Engineer: The target is the tail terminator from Methylobacteriaceae: MPSKREQVIEAVAALVKAALPKAAHYRNEVKQRTIPTNGYVNVDDGDPGDPEVTLNPTTWIYEHELPVEVAANAYGTKTAEQRLDAMLQAIGGAVAADRTLGGLCDYLQVSAAATEPLTAEGAKVSRLAVVGITAVYGTTDPLN

The starting antibody Fv, with its heavy chain (HC) and light chain (LC) each numbered sequentially, is: VH: EVTLKESGPALVKPTQTLTLTCTFSGFSLLFKRVGAGWIRQPPGKALEWLANIDKYGNKYYNPSLKNRLTISKDTSKNQVVLTMTNMDPVDTATYYCARANRRTFDVWGQGTMVTVSS VL: DIQMTQSPSSLSASVGDRVTITCLASEDIIYGVAWYQQKPGKAPKLLIYAAILLESGVPSRFSGSGSGTDYTLTISSLQPEDFATYYCQQRRSYPPTFGGGTKVEIK

This is the structural model for those sequences.
Amino acid sequence: MPSKREQVIEAVAALVKAALPKAAHYRNEVKQRTIPTNGYVNVDDGDPGDPEVTLNPTTWIYEHELPVEVAANAYGTKTAEQRLDAMLQAIGGAVAADRTLGGLCDYLQVSAAATEPLTAEGAKVSRLAVVGITAVYGTTDPLN
Amino acid sequence: EVTLKESGPALVKPTQTLTLTCTFSGFSLLFKRVGAGWIRQPPGKALEWLANIDKYGNKYYNPSLKNRLTISKDTSKNQVVLTMTNMDPVDTATYYCARANRRTFDVWGQGTMVTVSS
Amino acid sequence: DIQMTQSPSSLSASVGDRVTITCLASEDIIYGVAWYQQKPGKAPKLLIYAAILLESGVPSRFSGSGSGTDYTLTISSLQPEDFATYYCQQRRSYPPTFGGGTKVEIK
Repeated sequence: MPSKREQVIEAVAALVKAALPKAAHYRNEVKQRTIPTNGYVNVDDGDPGDPEVTLNPTTWIYEHELPVEVAANAYGTKTAEQRLDAMLQAIGGAVAADRTLGGLCDYLQVSAAATEPLTAEGAKVSRLAVVGITAVYGTTDPLN
Repeated sequence: EVTLKESGPALVKPTQTLTLTCTFSGFSLLFKRVGAGWIRQPPGKALEWLANIDKYGNKYYNPSLKNRLTISKDTSKNQVVLTMTNMDPVDTATYYCARANRRTFDVWGQGTMVTVSS
Repeated sequence: DIQMTQSPSSLSASVGDRVTITCLASEDIIYGVAWYQQKPGKAPKLLIYAAILLESGVPSRFSGSGSGTDYTLTISSLQPEDFATYYCQQRRSYPPTFGGGTKVEIK
């Protein structure tokens, strides 16, 4: 059975994939890719960080931010900016619809991130955003 | 790989304002929201915390120094800045910046020695 | 403010020895302690966080234990490279505060 950390990462990736089923989906991808027609999403595992600890029972509570890269290009009558905005709205809606990852975490939130051109040559313009998806979850076994 | 580097003057006269800059490399403050802090160490003495700025932008200062300290984050330059007013010879120390995970410091700069004398 | 009383202030030990360093907090900090190693002329390096969790890349001979107000850093088998000053730090509340340090010298 995967660790709580791995279960949370997989659930966030699944939530984002369900929100954007036609996009290409990657995990921990380190190099730039050609942007598919429907864009791409890359979920980084992030770092669970330094937990807070509560008692009765002793519980290690993580605020685990996963960076999520979202990229879009222009297509049809829509600009890369418009398509990226639609992708970000879909992710925000999916988080708002399932703030606990089906009970896997205490709460889930999205932070805004800046956008920038990914490529800007010729007639093709691509846009990239990085958003943080933060899952708050506890475990009684932080060492395993 | 994440590294931090402190920059600022090595020598400051009493009463002057010290400005120290911490530059993050291998990590973007724009895309990954993290905390940062400043800690100093007088020669031969223990570590003393100065200030933090958390991932939400909230600022926290050592109560014994809070009227003298200002911390800020400049994401466009990938920098965290500490300003300390009214420097005194007792403020002579090595000044470290560090990445803060809550109130724990998981990556440290090499430190910069600041001497306060006439 | 939470005071951290670290002991001993210095110690000498041989390679292979088990070394323990303690920190006493002035109030319950609920595993809210970190341990740092600092070699001469270098920045501190995080070893242990949340009292018991080993930072990535830190050798398994380092461990943390304790609860409440009493916390311990243990080096199970001292190596020549462990020659350093060690600091505890509470992170339960602002302001974070450091212990006075423990200088570990090898005989």

Analyst: Every structure and every effect on binding here comes from a computational prediction, not a measurement.

Engineer: What do you predict LC Y49I/L53I/R92G does to target engagement?

Analyst: Probably much weaker engagement. In the starting design, LC Y49 rests against target D50 and P51, LC L53 contacts target P51, P142 and L143, and LC R92 only grazes target E52 and V53. The variant cannot be placed reliably on the target. Two beta-branched isoleucines may fit poorly around the prolines, but the three mutations cannot be judged separately.

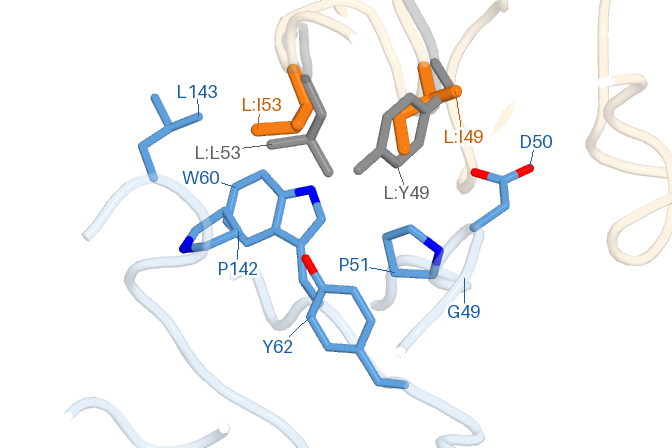
LC Y49I/L53I overlaid on the earlier pose, with old side chains in gray, new ones in orange, and target residues including D50, P51, P142 and L143 in blue. The close-ups each come from a single predicted structure, whose polar contacts are dashed; the text counts only contacts that most of the models share.

Engineer: Is HC N101D an improvement or a regression from the starting design?

Analyst: A large predicted regression. HC N101, in CDR-H3, lies against target G49 and D50 and hydrogen bonds to the latter's backbone. No dependable pose emerges for the variant. Aspartate has nearly the same shape, but it cannot donate that kind of bond, and its charge probably repels target D50.

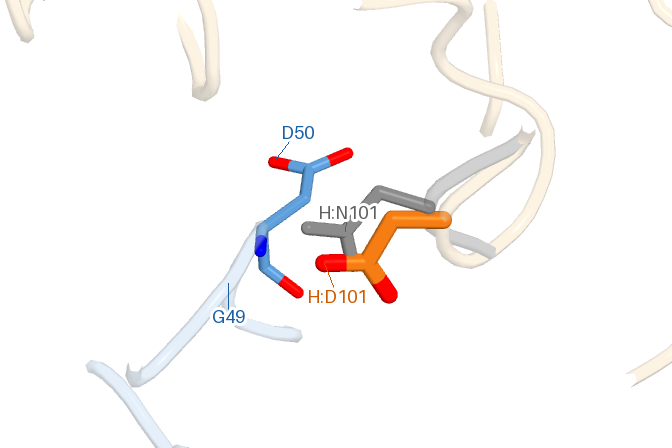
HC N101D overlaid on the earlier pose, beside target G49 and D50.

Engineer: Does LC Y49N help or hurt?

Analyst: It is predicted to hurt. This framework tyrosine offers a broad ring to target D50 and P51, and aromatic rings generally pair well with proline. A small, polar asparagine probably cannot replace that surface, though the variant's contacts are uncertain.

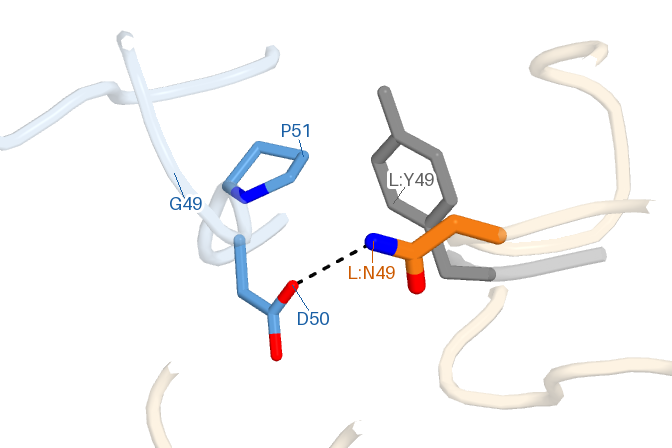
LC Y49N beside target G49, D50 and P51.

Engineer: A colleague thinks HC K55F binds more poorly than the starting design. Do the predictions agree?

Analyst: Yes, predicted binding is far weaker. HC K55, in CDR-H2, forms a salt bridge with target E63. The variant has no trustworthy placement, but phenylalanine cannot supply the positive charge, which plausibly explains the loss.

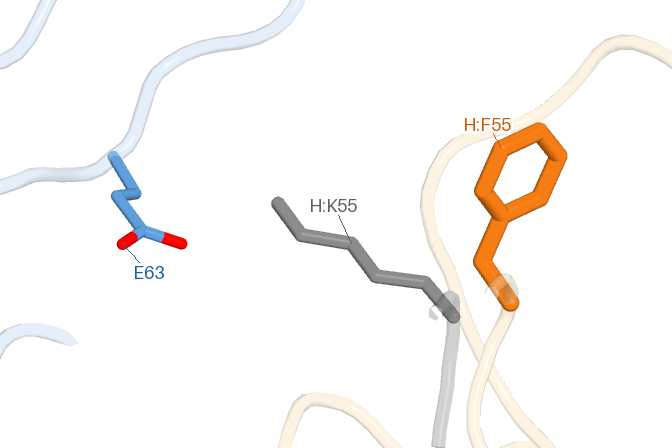
HC K55F overlaid on the earlier pose, beside target E63.

Engineer: How should LC R91H affect engagement?

Analyst: It probably weakens it. LC R91, in CDR-L3, forms salt bridges with target D50 and E52 and a hydrogen bond to the backbone of target P51. Where the histidine sits is unresolved. Its rigid ring may fit this spot poorly.

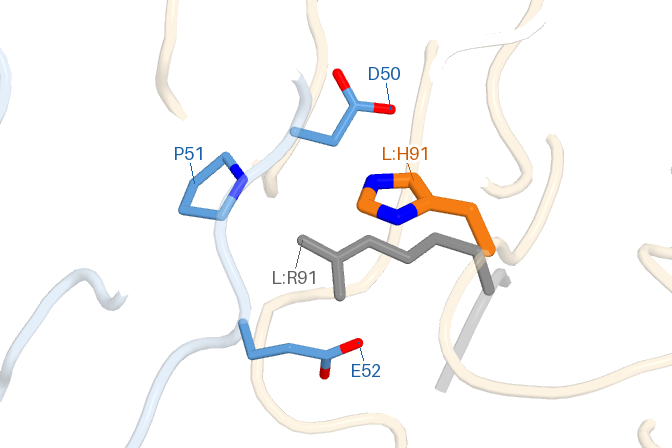
LC R91H beside target D50, P51 and E52.

Engineer: Is HC D106F a step forward or back?

Analyst: A predicted step forward, and it becomes the best design so far. HC D106, in CDR-H3, sits near the like charge of target D47. Phenylalanine removes that pairing and settles against target D50, while LC Y31 gains contact with target W60. Both reduced repulsion and added packing may contribute.

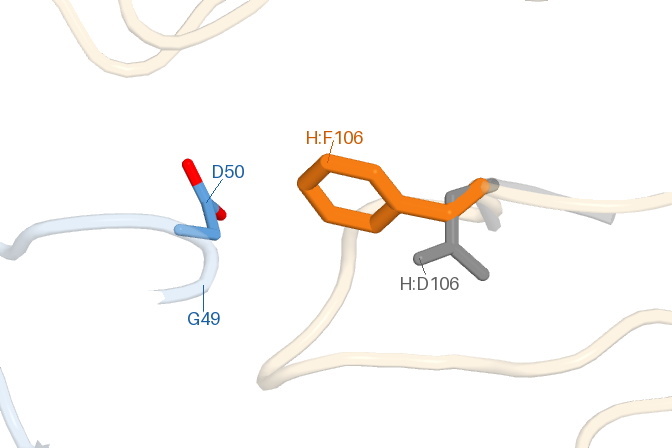
HC D106F beside target G49 and D50.

Engineer: With HC F106 carried forward, does LC I30A help or hurt?

Analyst: It hurts, by the prediction. LC I30, in CDR-L1, nestles against target V53 and L55, whereas alanine hardly reaches them. This hydrophobic patch appears to need more than a methyl group to cover it.

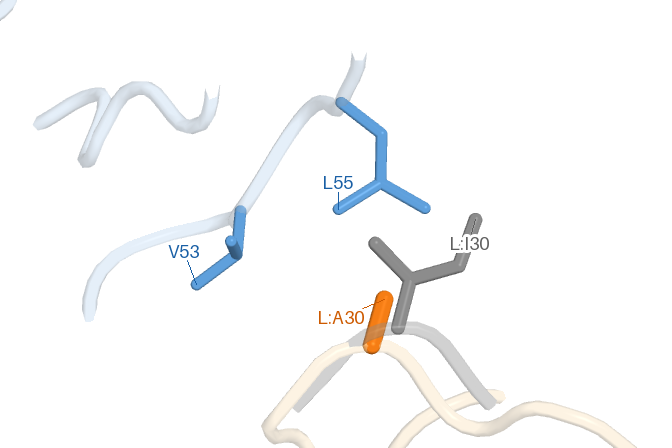
LC I30A beside target V53 and L55.

Engineer: My colleague expects HC F106R to bind less well than the best design so far. What is your view?

Analyst: The prediction agrees with your colleague. Phenylalanine's packing on target D50 gives way to glancing contacts with target D47, G49 and D50. Despite the acidic surroundings, arginine forms no salt bridge, so it seems to surrender packing for little return.

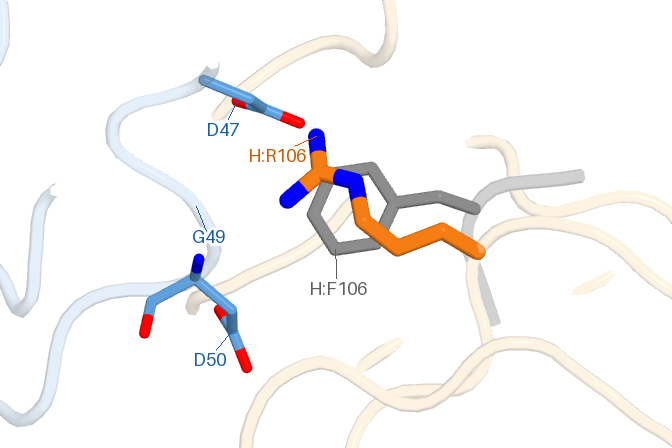
HC F106R beside target D47, G49 and D50.

Engineer: What consequence do you predict for LC R91K?

Analyst: Probably no real change in engagement, so arginine stays. Lysine keeps the packing and salt bridge with target D50 and the hydrogen bond to the backbone of target P51, but drops the bridge to target E52. Elsewhere, HC K55 loses its bridge to target E63, and LC Y49 its contact with target D50. The contacts do not explain why these losses cost so little.

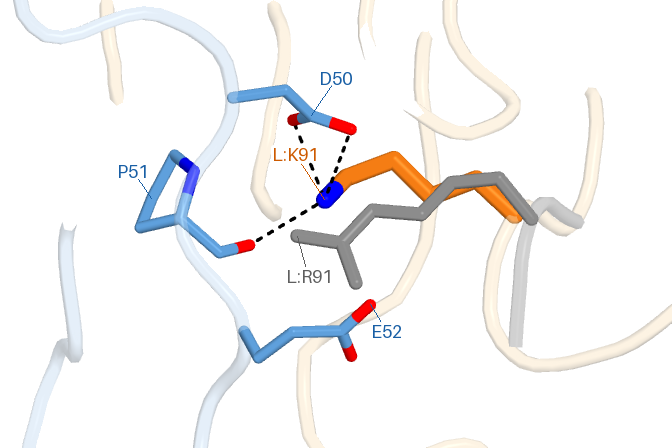
LC R91K beside target D50, P51 and E52.

Engineer: Is HC R102H an improvement or a regression?

Analyst: A large regression in predicted binding. HC R102, in CDR-H3, hydrogen bonds to the backbone of target D50 and lies along target E52, forming a salt bridge with it. The variant's binding mode is uncertain. Histidine is shorter and mostly neutral, so it probably cannot serve both sites.

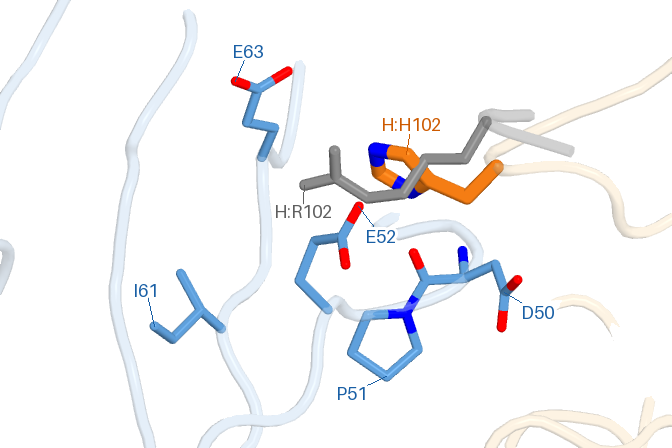
HC R102H with target D50, P51, E52, I61 and E63.

Engineer: Does HC N101S/F106R together with LC Y31F help or hurt?

Analyst: It is expected to hurt. HC S101 keeps the hydrogen bond to the backbone of target D50 but loses asparagine's packing on target G49 and D50. HC R106 again only brushes the target. In CDR-L1, LC Y31 contacts target V53 and W60, while phenylalanine retains only V53. Since HC F106R is unfavorable alone, the other two mutations need not be at fault.

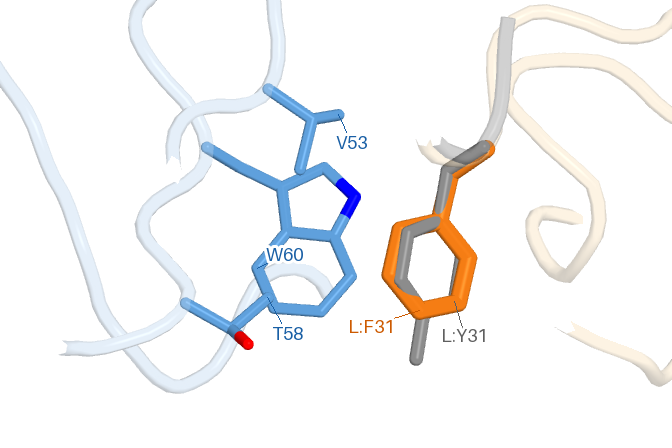
LC Y31F beside target V53, T58 and W60.

Engineer: Is my colleague right that LC R91S should bind more poorly than the best design so far?

Analyst: No, it is predicted to bind more strongly, and it is carried forward. Serine scarcely meets target D50, giving up both of arginine's salt bridges and its backbone hydrogen bond. However, neighboring LC R92 gains a hydrogen bond to the backbone of target V53. Perhaps a small residue lets the loop settle, while arginine and lysine offset their bulk with salt bridges and histidine cannot.

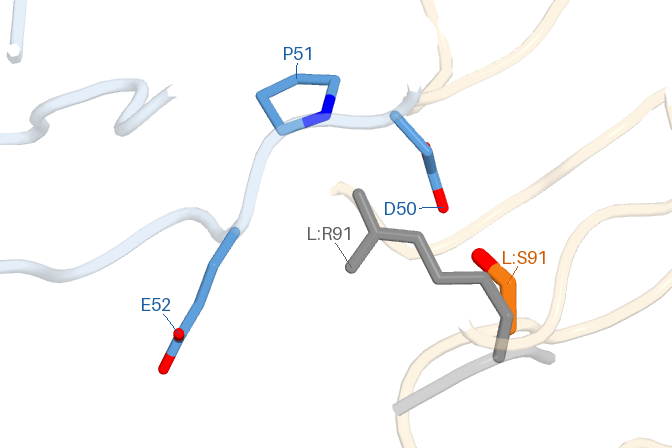
LC R91S beside target D50, P51 and E52.

Engineer: What does HC S28R/N58E/N101S do to engagement?

Analyst: It probably strengthens it, and all three mutations are kept. In CDR-H1, HC S28 has no stable target contact, whereas the longer arginine forms a salt bridge with target E69. HC position 58, in CDR-H2, makes no lasting contact before or after. HC S101 again preserves the hydrogen bond to the backbone of target D50 while shedding asparagine's packing. The new bridge is a plausible cause, but no variant isolates it.

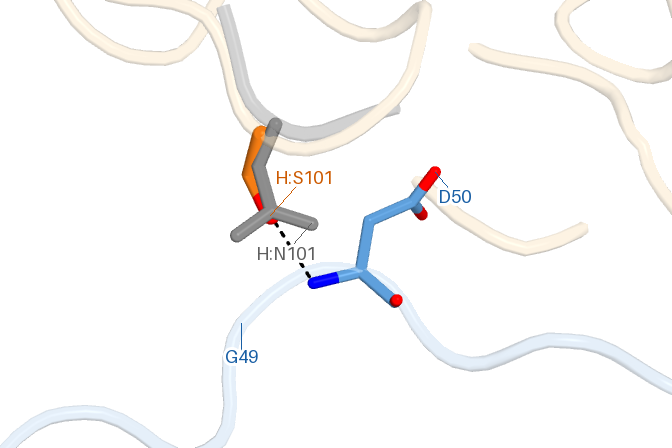
HC N101S beside target G49 and D50.

Engineer: Against that design, is HC F106K an improvement or a regression?

Analyst: A large predicted regression. Lysine trades the ring's packing on target D50 for a salt bridge with target D47. HC K55 also gains a bridge to target E65, while LC Y31 loses contact with target T58. Taken with the aspartate and arginine results, this suggests that uncharged packing suits the position better than either charge, though the contacts do not account for the size of the drop.

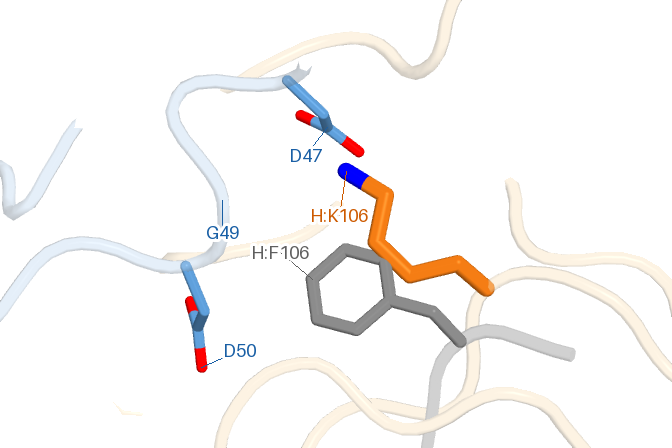
HC F106K beside target D47, G49 and D50.

Engineer: Does HC R28T together with LC Y49R/L53V help or hurt?

Analyst: It hurts predicted binding badly. Beforehand, HC R28 pairs with target E69, LC Y49 covers target P51, and LC L53 meets target P51, P142 and L143. The variant yields no reliable pose. Threonine lacks the charge, arginine replaces an aromatic ring, and valine shortens a hydrophobic side chain, so any of them could contribute.

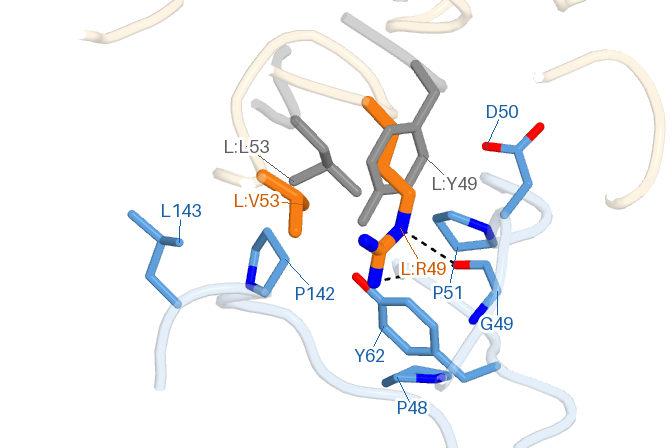
LC Y49R/L53V with target residues including D50, P51, P142 and L143.

Engineer: Which design is best overall?

Analyst: The one carrying HC S28R/N58E/N101S/D106F and LC R91S. Its predicted binding is far better than the starting design's, and its interface is modelled with moderate confidence. Its sequence is: VH: EVTLKESGPALVKPTQTLTLTCTFSGFRLLFKRVGAGWIRQPPGKALEWLANIDKYGEKYYNPSLKNRLTISKDTSKNQVVLTMTNMDPVDTATYYCARASRRTFFVWGQGTMVTVSS VL: DIQMTQSPSSLSASVGDRVTITCLASEDIIYGVAWYQQKPGKAPKLLIYAAILLESGVPSRFSGSGSGTDYTLTISSLQPEDFATYYCQQSRSYPPTFGGGTKVEIK

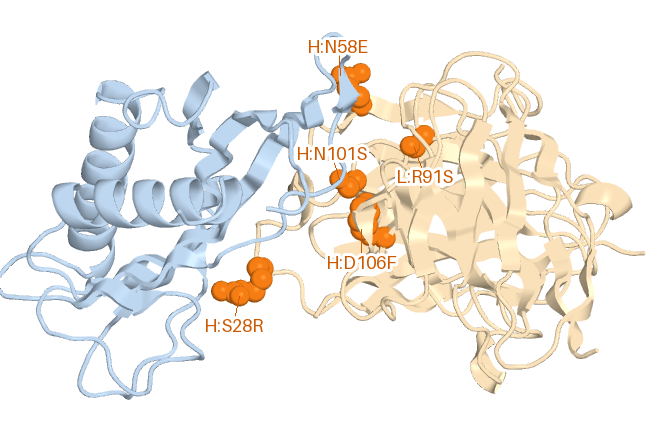
The whole final complex, with the target in pale blue, the binder in pale orange, and side chains that differ from the start as orange spheres.

Engineer: What does this target want from a binder?

Analyst: The predictions favor a close fit around target D50 and P51. That means arginine at HC 102, phenylalanine at HC 106, and a neutral hydrogen-bonding residue such as serine or asparagine at HC 101. They also favor tyrosine at LC 49 against target P51, a sizable hydrophobic residue at LC 30 over target V53 and L55, and a small serine at LC 91.

Further out, lysine at HC 55 suits target E63. Arginine at HC 28 facing target E69 and leucine at LC 53 against the target's prolines also look useful, though both positions change only alongside others.

The predictions disfavor aspartate at HC 101, either charge at HC 106, histidine at HC 102 or LC 91, and smaller side chains at LC 30 or 49. Although this surface is acidic, positive charge appears to help only where it fits, and an extra salt bridge does not guarantee stronger predicted binding.